Biochemist: The target is a YolD-like family protein from a Clostridiaceae bacterium: MKLERLITKGVQQNIPIEIQILLWNMQNKLRKQQKEINYLQVYRLEAIQKHLQLIEHTAEQPFYQMSYYCVVENAVTEKVYIIETDYHTKLVETMLLASEY

The starting nanobody, numbered sequentially, is: QVQLVEYGGGSVQAGGYLRLSCVASGSVSRITLMGWYRQAPGKERELVASIFTASGTIYADSVKGRFTISRDNAKNTVYLQMNSLKPEDTAVYYCAAIVGRRRRRAYWGQGTQVTVSS

A model of the two together, with the target as the first chain:
């Protein structure tokens, strides 16, 4: 089954590409640690300082929680989802702002 | 338990426009994502555009700037405005709707033919 990854217009416009890459890497780590994951993965982004990003990744059923502090060019404060949809022939993960859901 | 009916397919000349609509009925309150896929002869079905309930949109690179997806939540209808059509846009266009939280299910329409002639 192929995995396809997409972002919404809101993510393209509001989430720096460096941070998008970090979120995809955290999603990869989740999939290596868990065989079954919740379709909804929540990433809370908090700008601690201009160059210091906090990322809190959470999910329910199965429970998951991971936090990272990262040095970035421009930290942002946003709530982001990665949502899985299974189309039988492919699996799609979409990154979107919570406000877009 | 969700039915999707596509409207607005047809034949146009290159450079023309079409507007597709897809009306959802049945257990529609749990639809969170609607979109359009297309399949040309000899090719795999591919995403064209999709839209979340609030505002999130996704477009295939091949249609960005030419196609616009929109949604009327009160009518459970999704639209695809297709401008600057090209012969390579020729395909059967399918509406899809994603329903549910944990057991997410995809529902598909029967498809509508779009033909773009040079």
């Amino acid at each position: 089954m192929k995995l396809e990854r997409l972002i919404t217009k809101g993510v393209q416009q509001n989430i720096p590409i460096e941070i998008q890459i970090l979120l995809w890497n955290m999603q990869n780590k989740l999939r290596k640690q868990q065989k079954e994951i919740n379709y909804l993965q929540v990433y809370r982004l908090e700008a601690i300082q201009k160059h210091l990003q906090l990322i809190e990744h959470t999910a329910e059923q199965p429970f998951y929680q991971m936090s990272y502090y990262c040095v970035v060019e421009n930290a942002v404060t946003e709530k982001v989802y990665i949502i899985e949809t299974d189309y039988h022939t492919k699996l799609v993960e979409t990154m979107l702002l919570a406000s877009e859901y | 338990q969700v039915q999707l009916v596509e409207y607005g397919g047809g034949s146009v000349q290159a450079g023309g426009y079409l507007r597709l609509s897809c009306v959802a009925s049945g257990s529609v309150s749990r639809i969170t994502l609607m979109g359009w896929y297309r399949q040309a002869p000899g090719k795999e079905r591919e995403l064209v555009a999709s839209i979340f309930t609030a505002s999130g949109t996704i477009y295939a690179d091949s249609v960005k700037g030419r196609f616009t997806i929109s949604r009327d939540n009160a009518k459970n209808t999704v639209y695809l405005q297709m401008n600057s059509l090209k012969p390579e846009d020729t395909a059967v266009y399918y509406c899809a709707a994603i329903v549910g939280r944990r057991r997410r299910r995809a529902y598909w329409g029967q498809g509508t033919q779009v033909t773009v002639s040079s």

Structural biologist: Every structure and binding effect here is computed rather than measured.

Biochemist: The first round is T57P, in CDR2, where Thr57 makes a backbone hydrogen bond with target Lys9. Is it a predicted improvement?

Structural biologist: No, a step backward, with no reliable pose. Proline lacks an amide hydrogen and restricts the backbone, which may spoil that pairing.

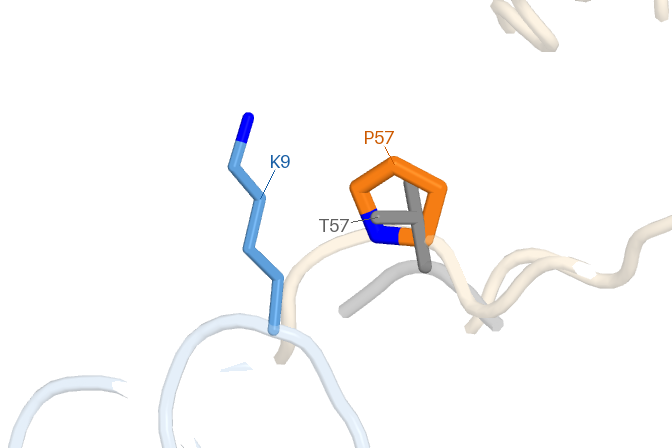
T57P overlaid on the earlier pose near target Lys9, with the old side chain gray, the new orange and the target blue. These views use one predicted model apiece and draw its polar contacts as dashes; a bond that most other predictions lack is treated as absent in the text.

Biochemist: In F52Y+R102Y, Phe52 of CDR2 rests against target Thr94, Leu96 and Tyr101, while Arg102 of CDR3 hydrogen-bonds to target Gln61. Is the change predicted to be neutral?

Structural biologist: No, detrimental, and the pose is uncertain. Burying a hydroxyl at 52 could be costly, though either mutation may be responsible.

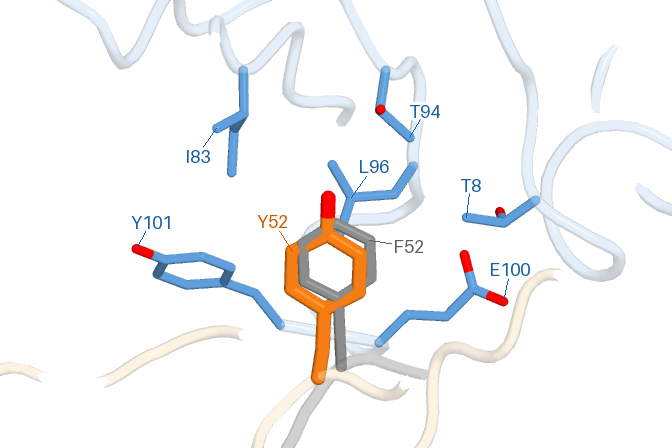
F52Y near target Thr94, Leu96 and Tyr101.

Biochemist: Summarise the predicted effect of R104P+R105T in CDR3. Arg104 contacts target Tyr39 and hydrogen-bonds to Glu84 and Thr85; Arg105 has no steady partner.

Structural biologist: Greatly enhanced binding, making this the working design. Pro104 lies against target Tyr39 and Thr85, and Thr105 grazes Asp86 and His88. The backbones of Pro104 and Ala106 now bond to target Asp86, and that of Ala106 to His88. This pairing, perhaps helped by a stiffer loop, seems to outweigh losses such as the bond to Gln61.

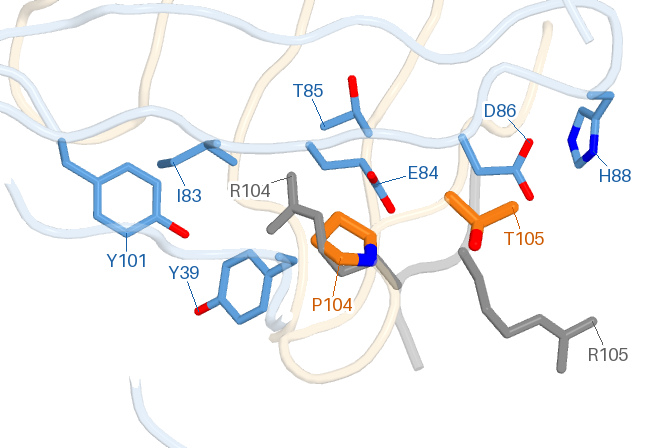
R104P+R105T near target Tyr39, Thr85 and Asp86.

Biochemist: F52T+T57N replaces the ring lying on target Thr8, Thr94, Leu96 and Tyr101, and the threonine paired with Lys9. Does it beat the working design in the predictions?

Structural biologist: No, it falls far behind and cannot be placed reliably. Threonine probably covers too little of the ring's patch, though Asn57 may contribute.

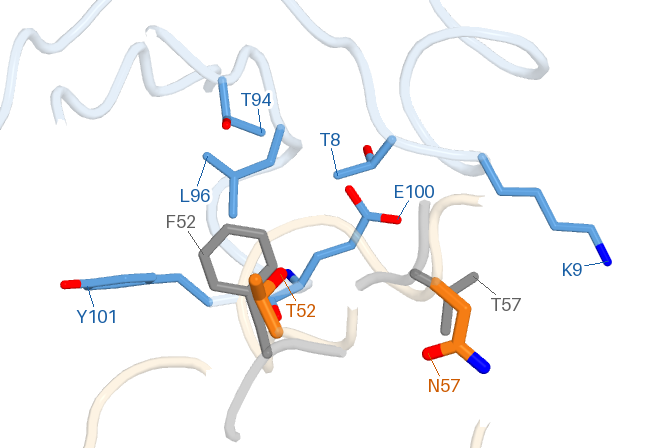
F52T+T57N overlaid on the earlier pose near target Lys9 and Leu96.

Biochemist: With S55G+T105L, Ser55 has a backbone bond to target Glu100, and Thr105 only brushes Asp86 and His88. Do you expect a neutral change?

Structural biologist: Yes, about neutral, so it isn't kept. Leu105 sits closer against both target residues, but Gly55 loses the bond. The effects might cancel.

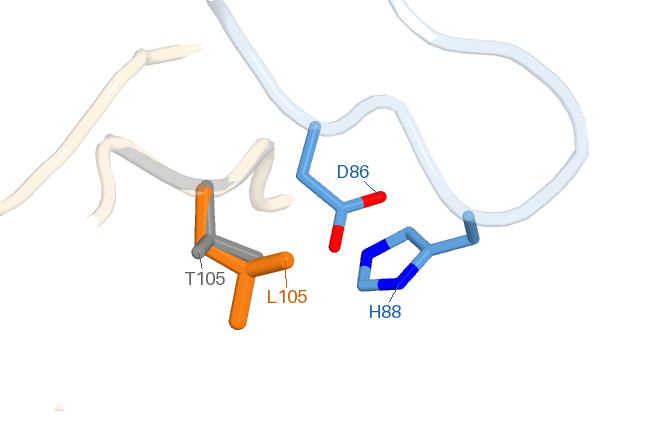
T105L beside target Asp86 and His88.

Biochemist: What is the predicted consequence of F52L+P104N? Phe52 covers the target's Leu96 patch, and Pro104 meets Tyr39, Thr85 and the Asp86 backbone.

Structural biologist: Sharply reduced binding, with no dependable pose. Giving up a broad aromatic face and a rigid loop residue could each hurt.

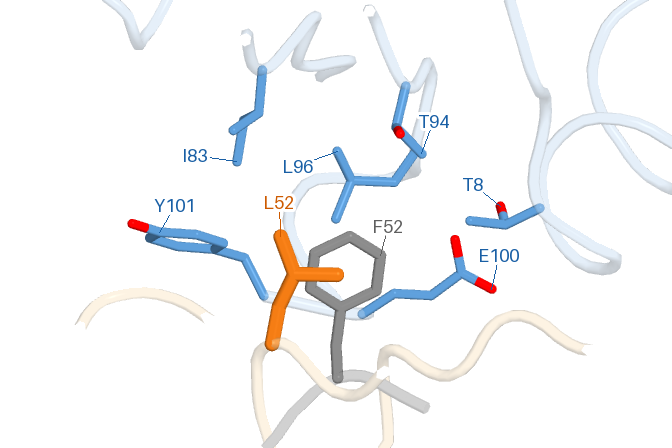
F52L near target Thr94, Leu96 and Tyr101.

Biochemist: In A54G+I98V, Ala54 contacts target Glu100 and Tyr101, and Ile98 of CDR3 contacts Thr85 and Tyr87. Is this a computed improvement?

Structural biologist: Yes, and both mutations enter the working design. Gly54 only skims target residues 99 to 101, Val98 keeps Thr85, and Ser55 loses its bond to Glu100. Contacts don't explain the gain; smaller side chains may ease crowding.

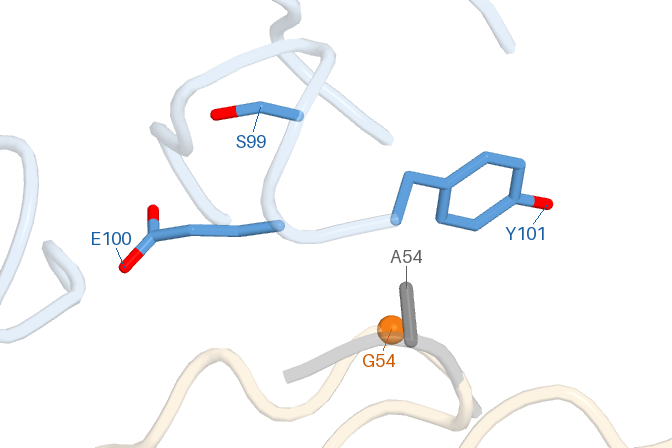
A54G beside target Ser99, Glu100 and Tyr101.

Biochemist: T57R+A106S alters the partner of target Lys9 and the alanine that touches Tyr87 and bonds to Asp86 and His88. Is it neutral in the predictions?

Structural biologist: No, strongly detrimental, leaving the pose unresolved. Arginine might repel target Lys9, or serine might suit the Tyr87 ring poorly.

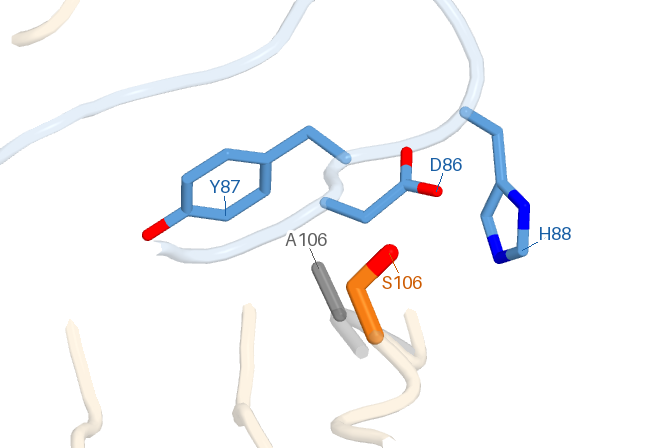
A106S near target Asp86, Tyr87 and His88.

Biochemist: Sum up the modelled effect of L33I+T105I. Leu33 in CDR1 grazes target Tyr87, as Thr105 does Asp86 and His88.

Structural biologist: Essentially unaltered binding, so the working design stays. Ile105 makes fuller contact, while Ile33 remains peripheral. Extra hydrophobic bulk apparently earns little beside those polar target residues.

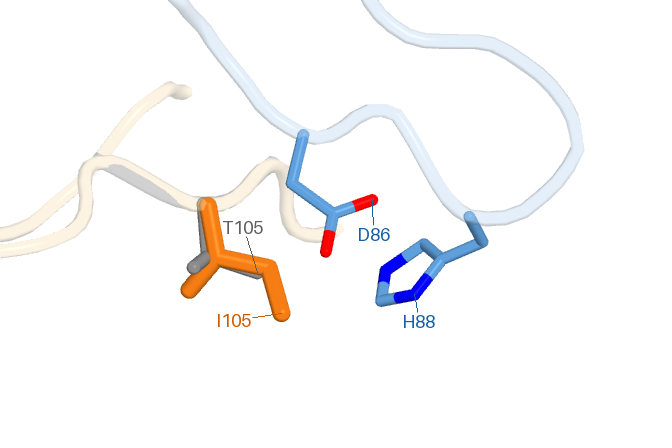
T105I beside target Asp86 and His88.

Biochemist: For R101Y+P104Y, Arg101 brushes target Tyr39, while Pro104 leans on it and pairs with Asp86. Is the variant expected to bind better?

Structural biologist: No, worse. The binder's new Tyr101 still only brushes Tyr39. Tyr104 keeps the pairing and adds target Ile83, Thr85 and a hydrogen bond to target Tyr101. More contact doesn't help, possibly because proline's rigidity is lost.

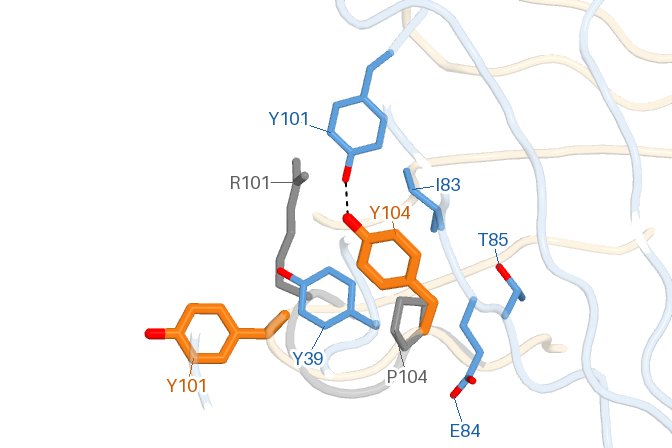
R101Y+P104Y near target Tyr39, Ile83 and Tyr101.

Biochemist: G54N+T57V changes the glycine skimming the target's C-terminus and the threonine paired with Lys9. Is that predicted to be neutral?

Structural biologist: Yes, roughly, and it isn't adopted. Asn54 bonds to the backbone of target Tyr101, and Val57 keeps the Lys9 bond while adding packing. Valine's threonine-like branching may be what position 57 needs.

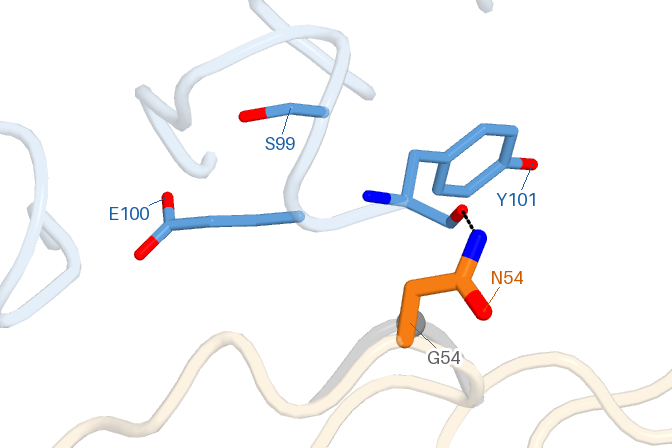
G54N beside target Glu100 and Tyr101.

Biochemist: What do the predictions make of F52H+I58F? Phe52 covers the target's Leu96 patch, and Ile58 sits on Leu6, Thr8 and Thr94.

Structural biologist: Much weaker binding and no trustworthy pose. Histidine may be too polar, phenylalanine too bulky, or both.

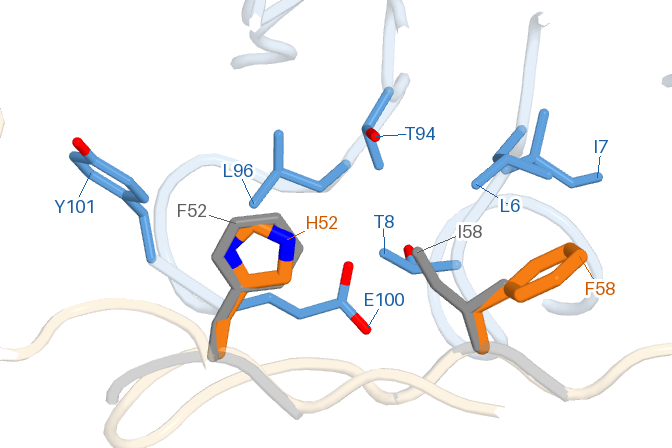
F52H+I58F overlaid on the earlier pose near target Leu6, Thr94 and Leu96.

Biochemist: Now S55G alone, with Ser55 only lightly touching target Glu100. Is it a predicted improvement?

Structural biologist: Yes, and it joins the working design. Gly55 restores the backbone bond to Glu100, probably because glycine lets the turn adjust. Its earlier, neutral appearance came with Ala54, Ile98 and Leu105, so context seems to matter.

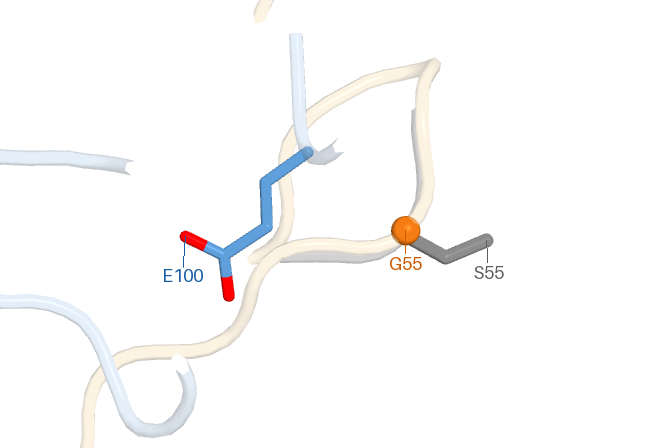
S55G beside target Glu100.

Biochemist: T53N+G100L changes two binder residues with no steady target contact. Is the computed effect neutral?

Structural biologist: Yes, about even, so it is left out. Asn53 still finds no partner. Leu100 reaches target Tyr39 and Gly54 bonds to Glu100, yet these additions bring no clear benefit.

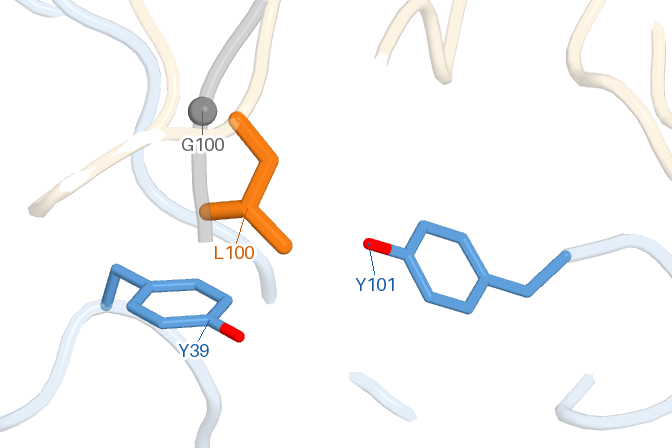
G100L near target Tyr39 and Tyr101.

Biochemist: Summarise the prediction for I58W+R103H. Ile58 contacts target Leu6, Thr8 and Thr94, and Arg103 forms a salt bridge with Asp86.

Structural biologist: Greatly reduced binding. Trp58 retains only Leu6, and His103 offers a hydrogen bond in place of the salt bridge. Framework Tyr37 also loses its bond to target Tyr87, and Leu47 its contact with Leu6, suggesting that the large ring may displace the binder.

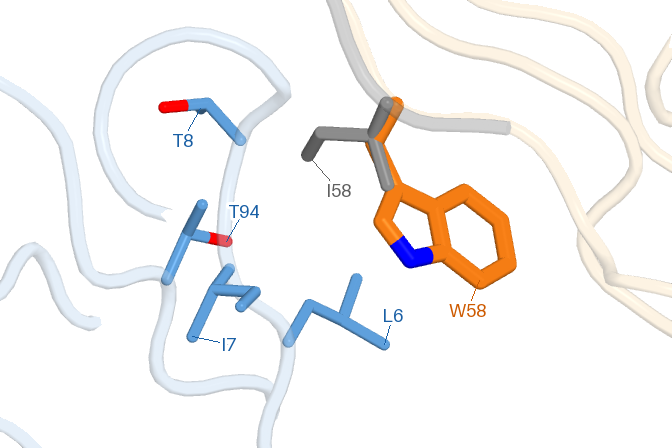
I58W near target Leu6, Thr8 and Thr94.

Biochemist: In V98T+T105L, Val98 rests on target Thr85, and Thr105 grazes Asp86 and His88. Is it expected to improve on the working design?

Structural biologist: No, it's a setback. Thr98 still meets Thr85, and Leu105 lies against Asp86. Since Leu105 appeared in a neutral pair earlier, I tentatively suspect the added polarity at 98.

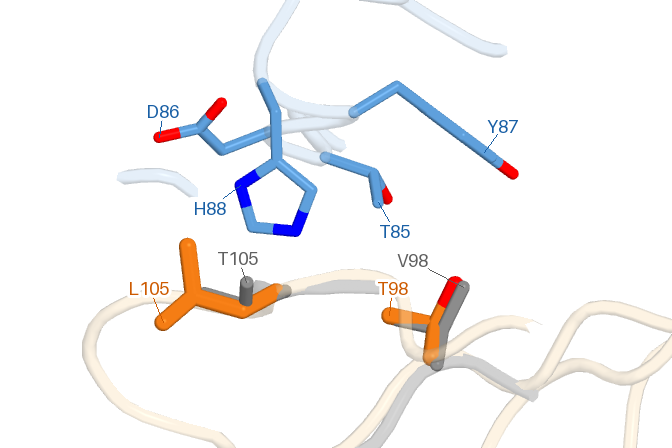
V98T+T105L near target Thr85 and Asp86.

Biochemist: G54S+P104Y replaces the glycine by the target's C-terminus and the proline at Tyr39 and Asp86. Is it modelled as neutral?

Structural biologist: No, heavily detrimental. Ser54 and Tyr104 both hydrogen-bond to target Tyr101, but the bonds from Tyr37 to target Tyr87 and from Gly55 to Glu100 disappear. Crowding around the terminus may shift the binder.

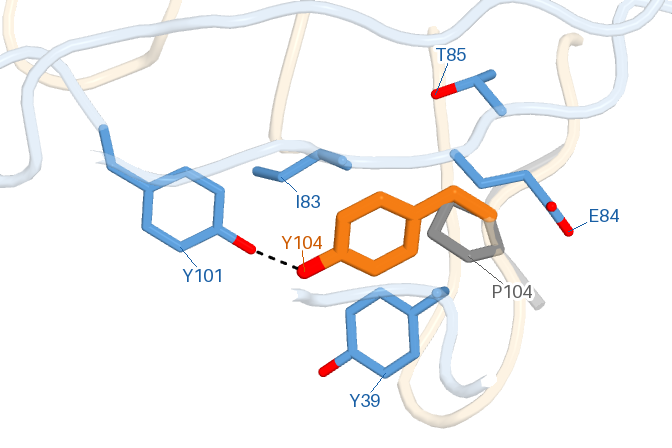
P104Y near target Tyr39, Ile83 and Tyr101.

Biochemist: What is the expected consequence of G56Y+I58H? Gly56 pairs its backbone with target Glu100, and Ile58 covers Leu6, Thr8 and Thr94.

Structural biologist: Severely reduced binding, with no settled pose. Tyrosine may obstruct the turn, and histidine may be too polar for that patch.

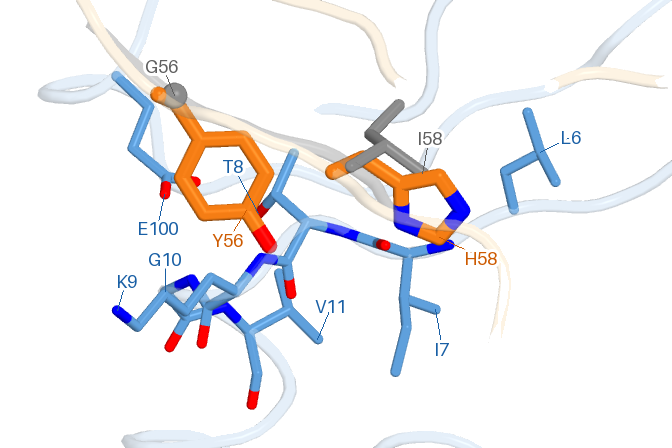
G56Y+I58H overlaid on the earlier pose near target Leu6, Thr8 and Glu100.

Biochemist: Which design comes out best overall?

Structural biologist: The one carrying A54G+S55G+I98V+R104P+R105T, predicted to bind far better than the start, with a confidently modelled interface: QVQLVEYGGGSVQAGGYLRLSCVASGSVSRITLMGWYRQAPGKERELVASIFTGGGTIYADSVKGRFTISRDNAKNTVYLQMNSLKPEDTAVYYCAAVVGRRRPTAYWGQGTQVTVSS

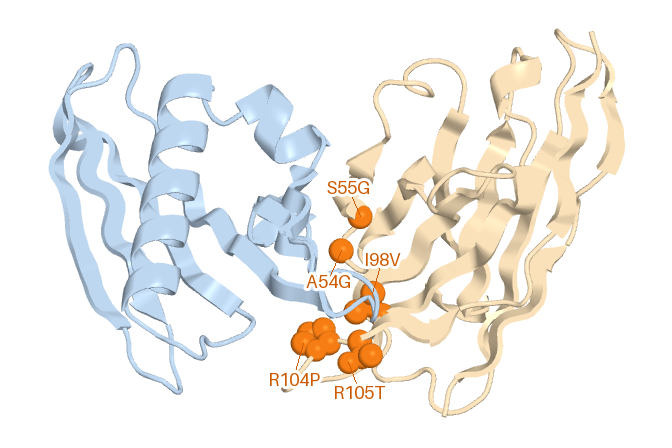
The final complex, with the target pale blue, the binder pale orange and the mutated side chains as orange spheres.

Biochemist: So what does this target want from a binder?

Structural biologist: In CDR2, the predictions favor aromatic Phe52 over target Thr8, Thr94, Leu96 and Tyr101, and aliphatic Ile58 on Leu6, Thr8 and Thr94. They favor a glycine-rich turn at 54 to 56 pairing with target Glu100, and threonine or perhaps valine at 57 pairing with Lys9.

In CDR3, they favor Pro104 and small Ala106 bonding through their backbones to target Asp86, with Arg103 supplying a salt bridge and nonpolar Val98 against Thr85. Position 105 seems more tolerant. Framework Tyr37 and Trp108 hold target Tyr87.

They argue against proline at 57, rings at 58, and replacing Phe52 or Pro104, although most of that evidence comes from paired mutations. Added bulk repeatedly makes new contacts without improving predicted binding, so preserving the backbone pairing appears to matter more.